Interviewer: The target is 7,8-dihydroneopterin aldolase from Actinomycetota, or possibly one domain of it: MAVTQPSNSDCIQLRGLRVVCVVGVLPEERERAQPLELDIDIYSDLSAAGDSDDLQDTVDYGSVAQTIEEICLEAKVQLLERLAQLVAERLLELDGVSTVEVTVKKIRPPVPSDLNFSAVRVTRHRQRT

The starting design is an 87-residue minibinder: MKFYENLDKNFSPEEKWEALLLIFDVFNGKYYGPPDPKKLSPEDVLLKAVEIAKEKLGGKINIDQLIEAARYFGISEESIKKVLKLR

The two are predicted to dock like this:
Amino acid sequence: MAVTQPSNSDCIQLRGLRVVCVVGVLPEERERAQPLELDIDIYSDLSAAGDSDDLQDTVDYGSVAQTIEEICLEAKVQLLERLAQLVAERLLELDGVSTVEVTVKKIRPPVPSDLNFSAVRVTRHRQRT
Amino acid sequence: MKFYENLDKNFSPEEKWEALLLIFDVFNGKYYGPPDPKKLSPEDVLLKAVEIAKEKLGGKINIDQLIEAARYFGISEESIKKVLKLR
Repeated sequence: MAVTQPSNSDCIQLRGLRVVCVVGVLPEERERAQPLELDIDIYSDLSAAGDSDDLQDTVDYGSVAQTIEEICLEAKVQLLERLAQLVAERLLELDGVSTVEVTVKKIRPPVPSDLNFSAVRVTRHRQRT
Repeated sequence: MKFYENLDKNFSPEEKWEALLLIFDVFNGKYYGPPDPKKLSPEDVLLKAVEIAKEKLGGKINIDQLIEAARYFGISEESIKKVLKLR
């Protein structure tokens, strides 16, 4: 079974987006916000913006960051998988976006093991006709 | 809104982040000895964070940064006033 890849590998990257929000299943996680770090890849054809030098032809990564922060603060979900999916789904609503990859990291994972972080990474593709 | 909105704009993003992480780590018992108890009052959390900032971090995170971070985590103004009186 062949895996379909985007025909265009251009993307806009956000790296190390820091958010403090409620997420997780543990009682202490439900009671108190925790620090997260997100990495985002937004796949879109960037050639029009490259040709025009016009802001209207690209995705505003500042607005993207703000939108992600708002989703994280409002969602209060149990699973990182759900949070990553909500972020990806919202970003797929942007014009010209074909694929979104979202990584959500717990940088203070609530486990006894000596880990730098625990994380999920999801990839979501536009399914529109 | 964003977690930075409650912090003094004179602080760098890194200083704001470190202050938030310090408060979070104190709430989770990082700077206490053997396990139990992790049952710190909000006043105790803030007082411990101030102690750690002075002793271990060389004063890089000052009391004003910690107070703003404390507000972000929902430590009440009443609790903050108690800490300021005890100084």

Where do they meet?

Designer: The binder's first helix lies across the target's strand residues R18, V20, Q34 and P35 and loop residues R32, I107 and R108. The binder's N-terminal loop and third helix also reach V20. All structures and outcomes here are computed, with no experiment behind them. Each variant is compared with the reference, the best design so far.

Interviewer: What happens with E14->W and F27->K, in the first helix?

Designer: The variant is far less likely to bind, by the model, and has no reliable pose. E14 forms a salt bridge with target R18, and F27 rests against target R32. Tryptophan gives up that charge pairing, while lysine may be repelled by R32.

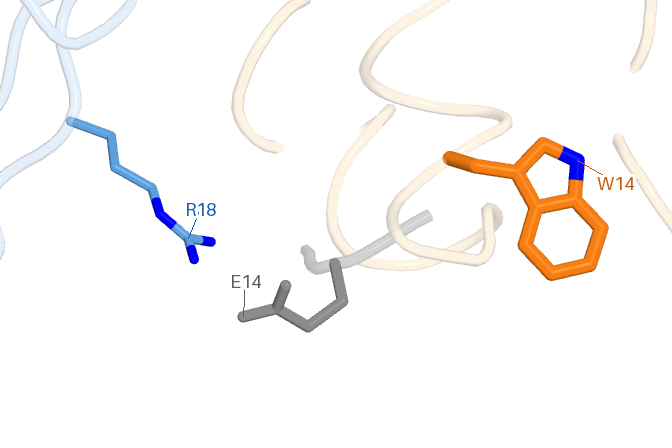
E14->W near target R18, overlaid on the reference pose, with the old side chain gray, the new one orange and target residues blue. The close-ups each come from a single predicted structure, whose polar contacts are dashed; some don't hold up in repeat predictions, and the text doesn't count them.

Interviewer: And Y4->F in the N-terminal loop, with F73->L in the third helix?

Designer: That is predicted to be strongly beneficial and becomes the reference. Y4 only grazes target R18, whereas F4 packs against it. Binder residue 73 leaves target V20 and brushes R32 and A33, and binder N28 gains a hydrogen bond to target R108's backbone. Removing the hydroxyl may suit R18's hydrocarbon stem, but the two edits aren't separated.

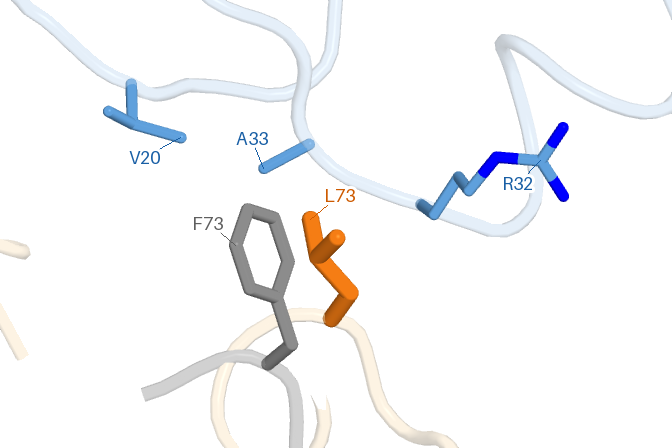
F73->L with target V20, R32 and A33.

Interviewer: What about F24->Y in the first helix, with K60->E in a loop?

Designer: They are expected to reduce affinity, so the reference stays. Either ring at 24 lies against target Q34, P35 and R108, and neither residue at 60 touches the target steadily. The contacts don't explain the decline.

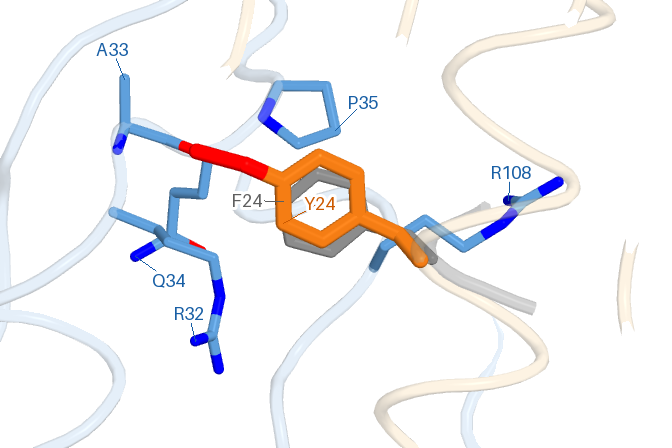
F24->Y with target A33, Q34, P35 and R108.

Interviewer: Suppose the first helix takes L21->Q and F24->S.

Designer: The prediction is severely deleterious, with no dependable pose. In the reference, L21 covers target P35, I107 and R108, and F24 covers Q34, P35 and R108. Two polar replacements, one much smaller, probably strip away the nonpolar surface that fits this patch.

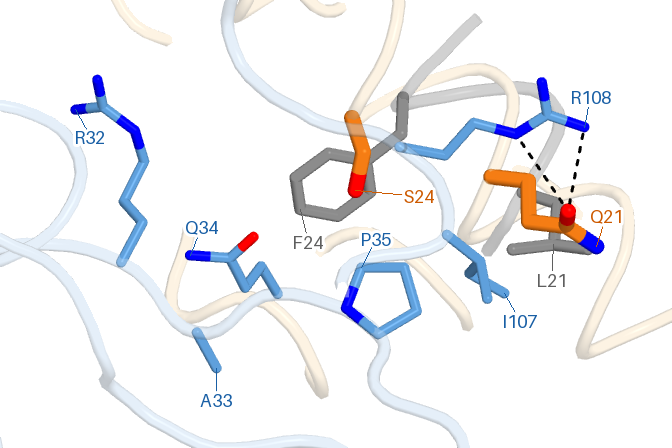
F24->S and L21->Q with target Q34, P35, I107 and R108.

Interviewer: How do E14->Y and L21->F fare?

Designer: By the model, binding is much less likely, and the binder can't be placed with confidence. Tyrosine cannot make E14's salt bridge to target R18. Phenylalanine stays hydrophobic but may fit poorly where leucine meets target P35 and I107. Either could be responsible.

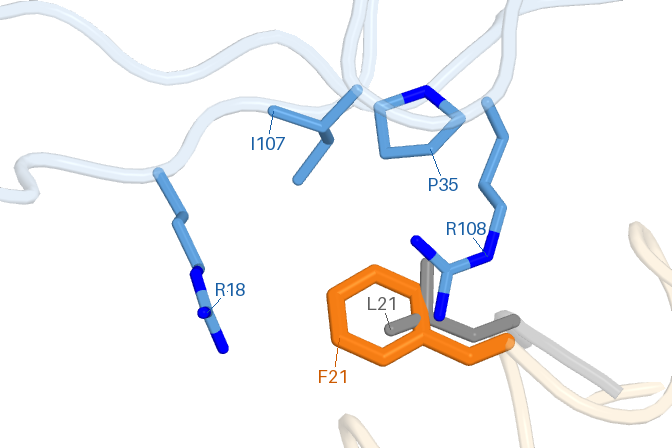
L21->F with target R18, P35, I107 and R108.

Interviewer: Take M1->F at the N-terminus and Y72->L in the third helix.

Designer: Expected affinity drops sharply. Y72 packs against target V20 and hydrogen-bonds to its backbone, while leucine, shorter and without a hydroxyl, does neither. F1 loses methionine's faint touch on target L73, and binder K2 comes away from target E69 and L73, losing its salt bridge to E69.

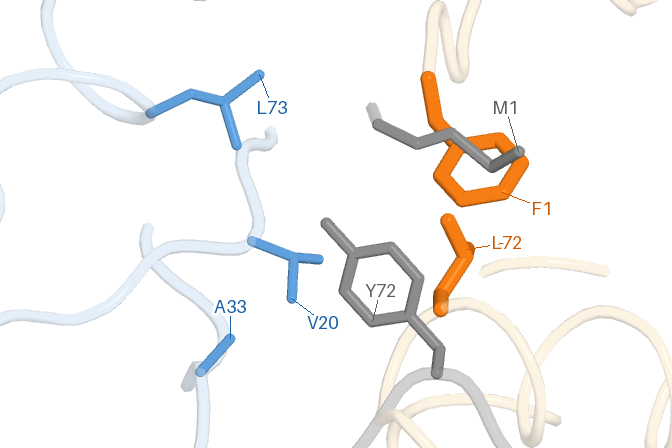
Y72->L and M1->F with target V20, A33 and L73.

Interviewer: What of the binder's loop edits F3->Y and P35->A?

Designer: These are predicted to be neutral, and the reference is unchanged. Y3 sits against target V20 as F3 does, so there seems to be room for a hydroxyl. Alanine loses the binder proline's contact with target P112, at no apparent net cost.

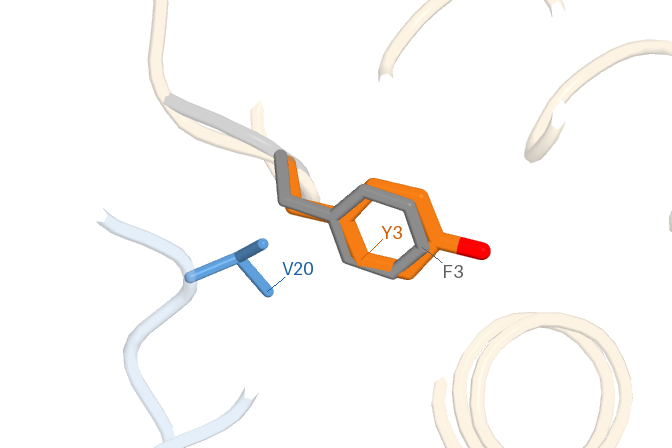
F3->Y with target V20.

Interviewer: And F24->Y with Q65->A in the third helix?

Designer: This variant is more likely to bind, by the model, and takes over as the reference. Y24 keeps the packing on target Q34, P35 and R108 and adds a hydrogen bond to A33's backbone. Position 65 has no lasting contact before or after. The new bond may help, but it is absent when Y24 accompanies K60->E, so tyrosine alone can't take the credit.

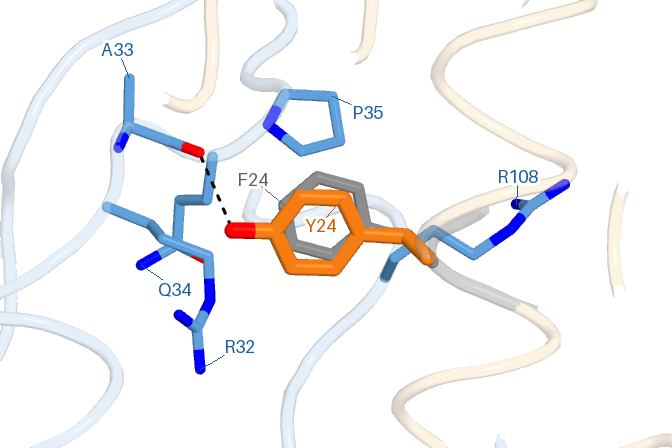
F24->Y with target A33, Q34, P35 and R108.

Interviewer: What do L20->M and F27->E do in the first helix?

Designer: They are predicted to be highly deleterious. M20 retains leucine's contacts with target V20 and P35. E27 trades ring packing on target R32 for a salt bridge, and binder L73 now packs on R32, but N28 loses its bond to target R108's backbone. An exposed charge pair may be a poor substitute for an aromatic ring against arginine.

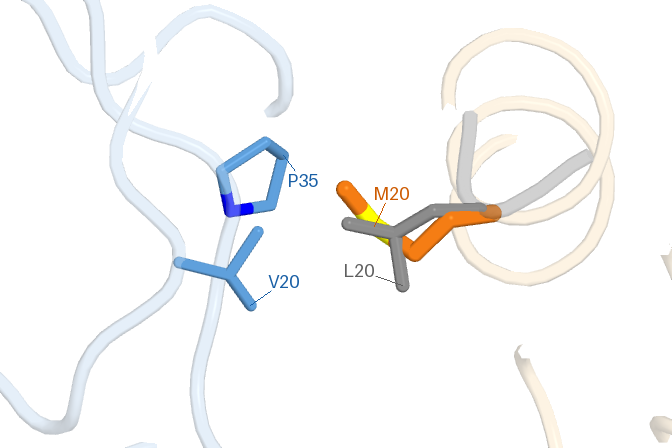
L20->M with target V20 and P35.

Interviewer: How about M1->F with F4->I?

Designer: The pair is expected to reduce affinity greatly. Isoleucine misses target R18, where F4 packs, and F1 again has no steady contact. Binder K2 loses target E69 and L73, and F3 loses V20. Although binder Y24 gains packing on target A33, the N-terminal loop appears to loosen as a unit.

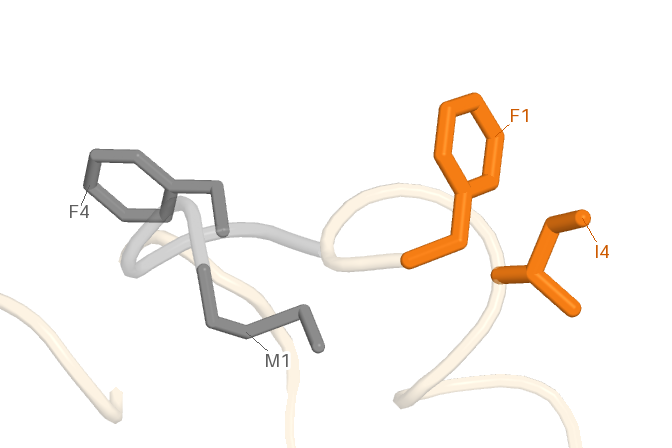
F4->I and M1->F, with the old binder overlaid on the new pose and no target residue near enough to draw.

Interviewer: Consider L21->D with the loop edit K38->Y.

Designer: The model makes binding far less likely and offers no trustworthy pose. K38 has no stable target contact in the reference, so suspicion falls on 21. Aspartate would put a charge against nonpolar target P35 and I107, a cost that nearby R108 may not offset.

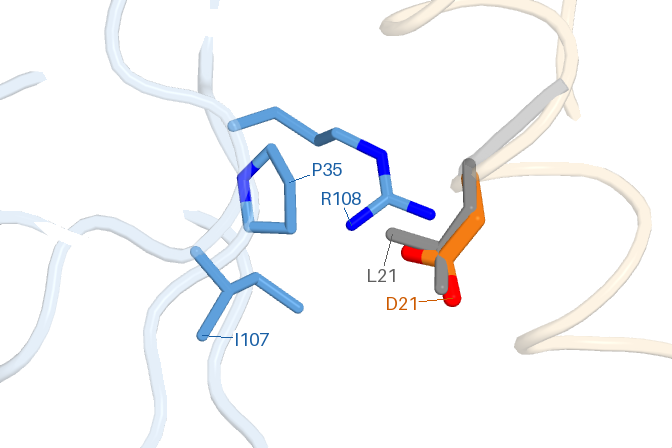
L21->D overlaid on the reference pose, with target P35, I107 and R108.

Interviewer: And F3->W, with N28->E in the first helix?

Designer: A large loss of affinity is expected. W3 fails to keep F3's contact with target V20, perhaps because it is too bulky, while binder K2 loses target L73 and F4 loses R18. E28 forms a salt bridge with target R32 in place of asparagine's bond to R108's backbone. Again, a new charge pair doesn't rescue the variant.

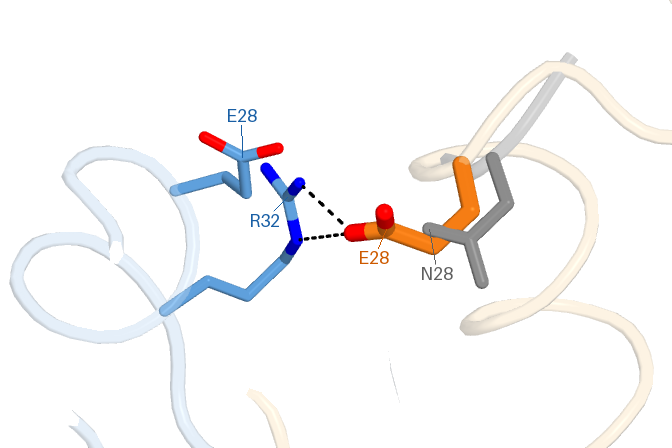
N28->E with target E28 and R32, the old binder overlaid on the new pose.

Interviewer: What follows from Y24->L and L73->H on the binder?

Designer: Together they are predicted to be very deleterious. L24 holds only target P35, giving up Q34, R108 and the bond to A33, and binder N28's backbone bond to the target goes too. H73 skims target R32 and A33 much as leucine does. That suggests the missing ring at 24 matters more.

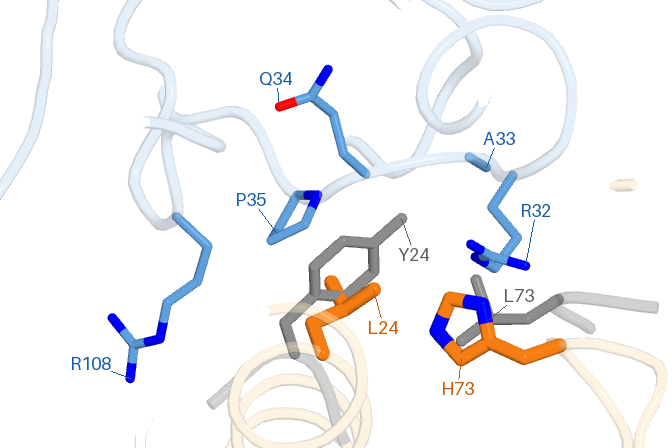
Y24->L and L73->H with target R32, A33, Q34, P35 and R108.

Interviewer: Suppose we pair F3->P with L21->Y.

Designer: Binding becomes much less likely, by the model, and the pose is uncertain. Proline removes the ring that meets target V20 and constrains the loop. Tyrosine may crowd leucine's place against target P35, I107 and R108.

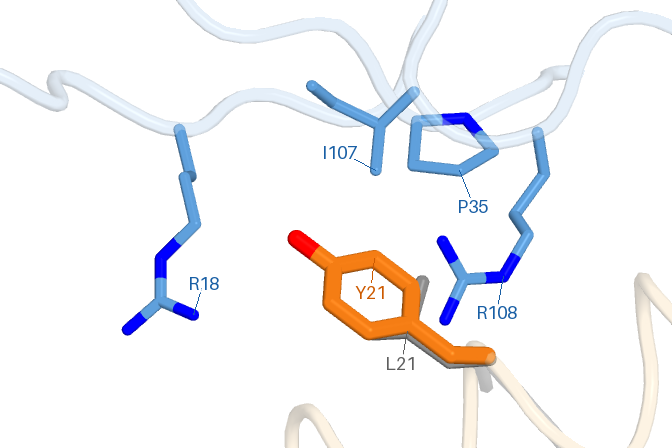
L21->Y with target R18, P35, I107 and R108.

Interviewer: What about L20->Y and Y72->W?

Designer: Those edits are expected to cut affinity substantially. Y20 keeps target V20 and P35 and bonds to A33's backbone, and binder K2 gains packing and a salt bridge with target E70. But W72 packs on target V20 without tyrosine's hydrogen bond, and binder Y24 and N28 lose their bonds too. The larger side chains may disturb how the helices sit.

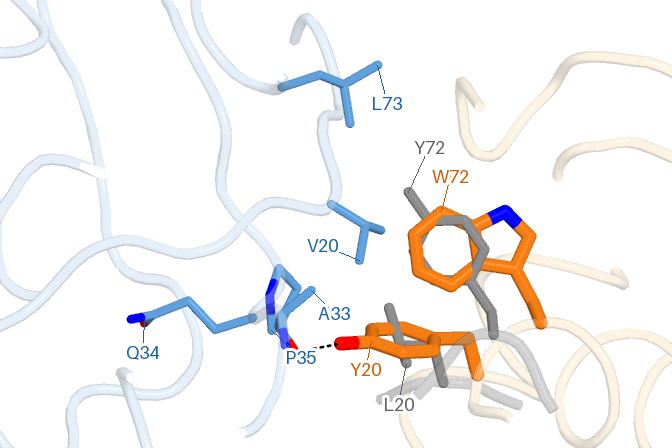
L20->Y and Y72->W with target V20, A33, Q34 and P35.

Interviewer: And L20->A with the binder's L73->F?

Designer: That combination is predicted to be strongly deleterious. Alanine no longer reaches target V20 and P35. F73 leaves the edge of target R32 and A33 for V20, its contact in the starting design. Binder Y24, N28 and Y72 all lose their bonds to the target's backbone, suggesting that the packing around V20 helps align them.

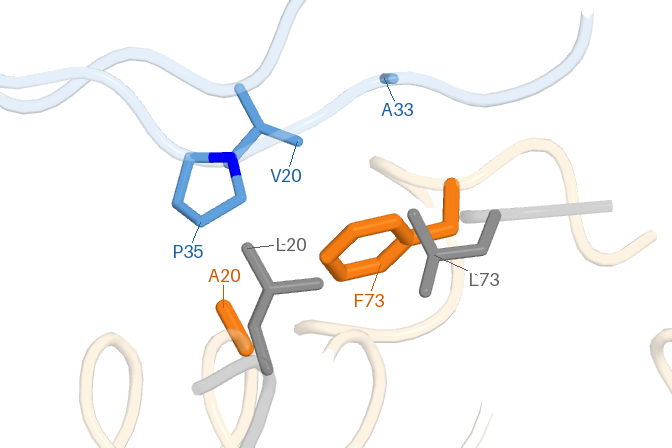
L73->F and L20->A with target V20, A33 and P35.

Interviewer: How does F4->V go with D25->N in the first helix?

Designer: The variant is far less likely to bind, by the model. Valine falls short of target R18, and neutral N25 keeps just a hydrogen bond to target R108, where aspartate packs and forms a salt bridge. Binder N28 picks up target P110, but K2 loses target L73, and F3 and L20 lose V20. Both edits plausibly contribute.

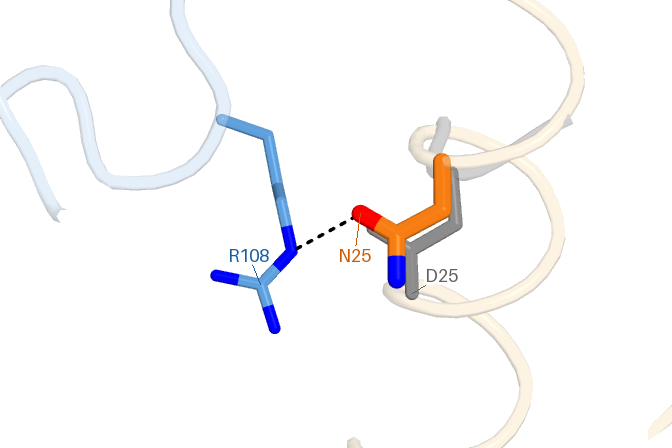
D25->N with target R108.

Interviewer: What happens with F3->H, plus W17->H in the first helix?

Designer: Affinity is expected to fall steeply, and no convincing pose emerges. W17 spans target R18, V20, P35 and I107, with F3 also on V20. Histidine is smaller and more polar than either, so it probably covers this surface poorly.

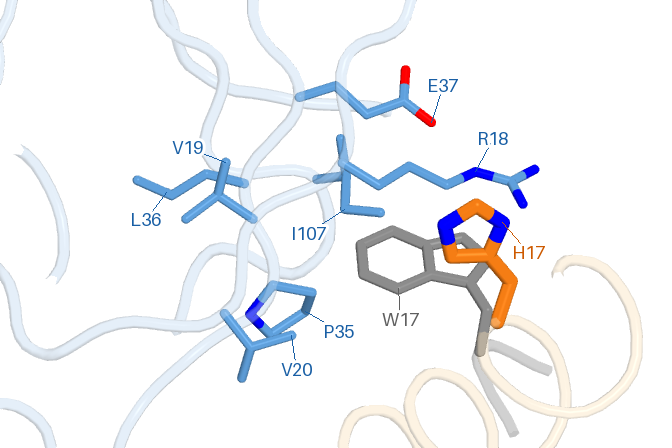
W17->H overlaid on the reference pose, with target R18, V20, P35 and I107.

Interviewer: Which design comes out best overall?

Designer: The one carrying Y4->F, F73->L, F24->Y and Q65->A. It has a confidently modelled interface and is far more likely to bind than the start, by the model.

Its sequence is: MKFFENLDKNFSPEEKWEALLLIYDVFNGKYYGPPDPKKLSPEDVLLKAVEIAKEKLGGKINIDALIEAARYLGISEESIKKVLKLR

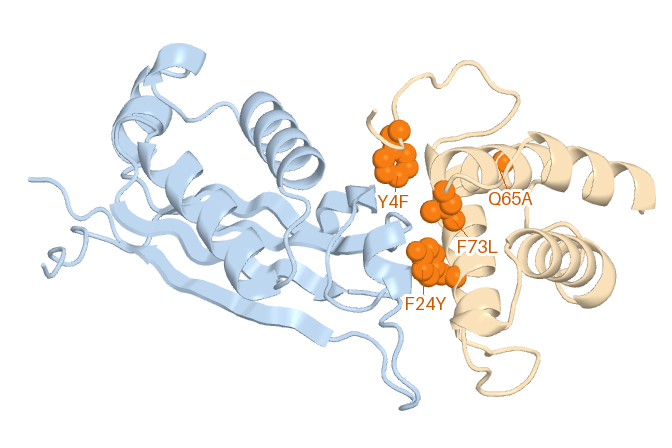
The final complex, with the target pale blue, the binder pale orange and side chains that differ from the start as orange spheres.

Interviewer: So what does this target want from a binder?

Designer: The predictions favor well-fitted nonpolar cover over target V20, P35 and I107, supplied by binder W17, L20 and L21. They favor aromatic rings around it: phenylalanine or tyrosine at 3 against target V20, F4 against R18, Y24 across Q34, P35 and R108, and F27 against R32. Leucine is preferred at binder position 73.

The favored design also bonds to the target's backbone, from Y24 to A33, N28 to R108 and Y72 to V20. Its salt bridges run from binder E14 to target R18, D25 to R108 and K2 to E69.

Since the edits come in pairs, individual preferences are inferences. Still, the predictions argue against polar or aromatic residues at 21, losing the rings at 4 or 24, resizing 20 or 72, removing the acids at 14 or 25, and trading existing packing or backbone bonds for a salt bridge to target R32.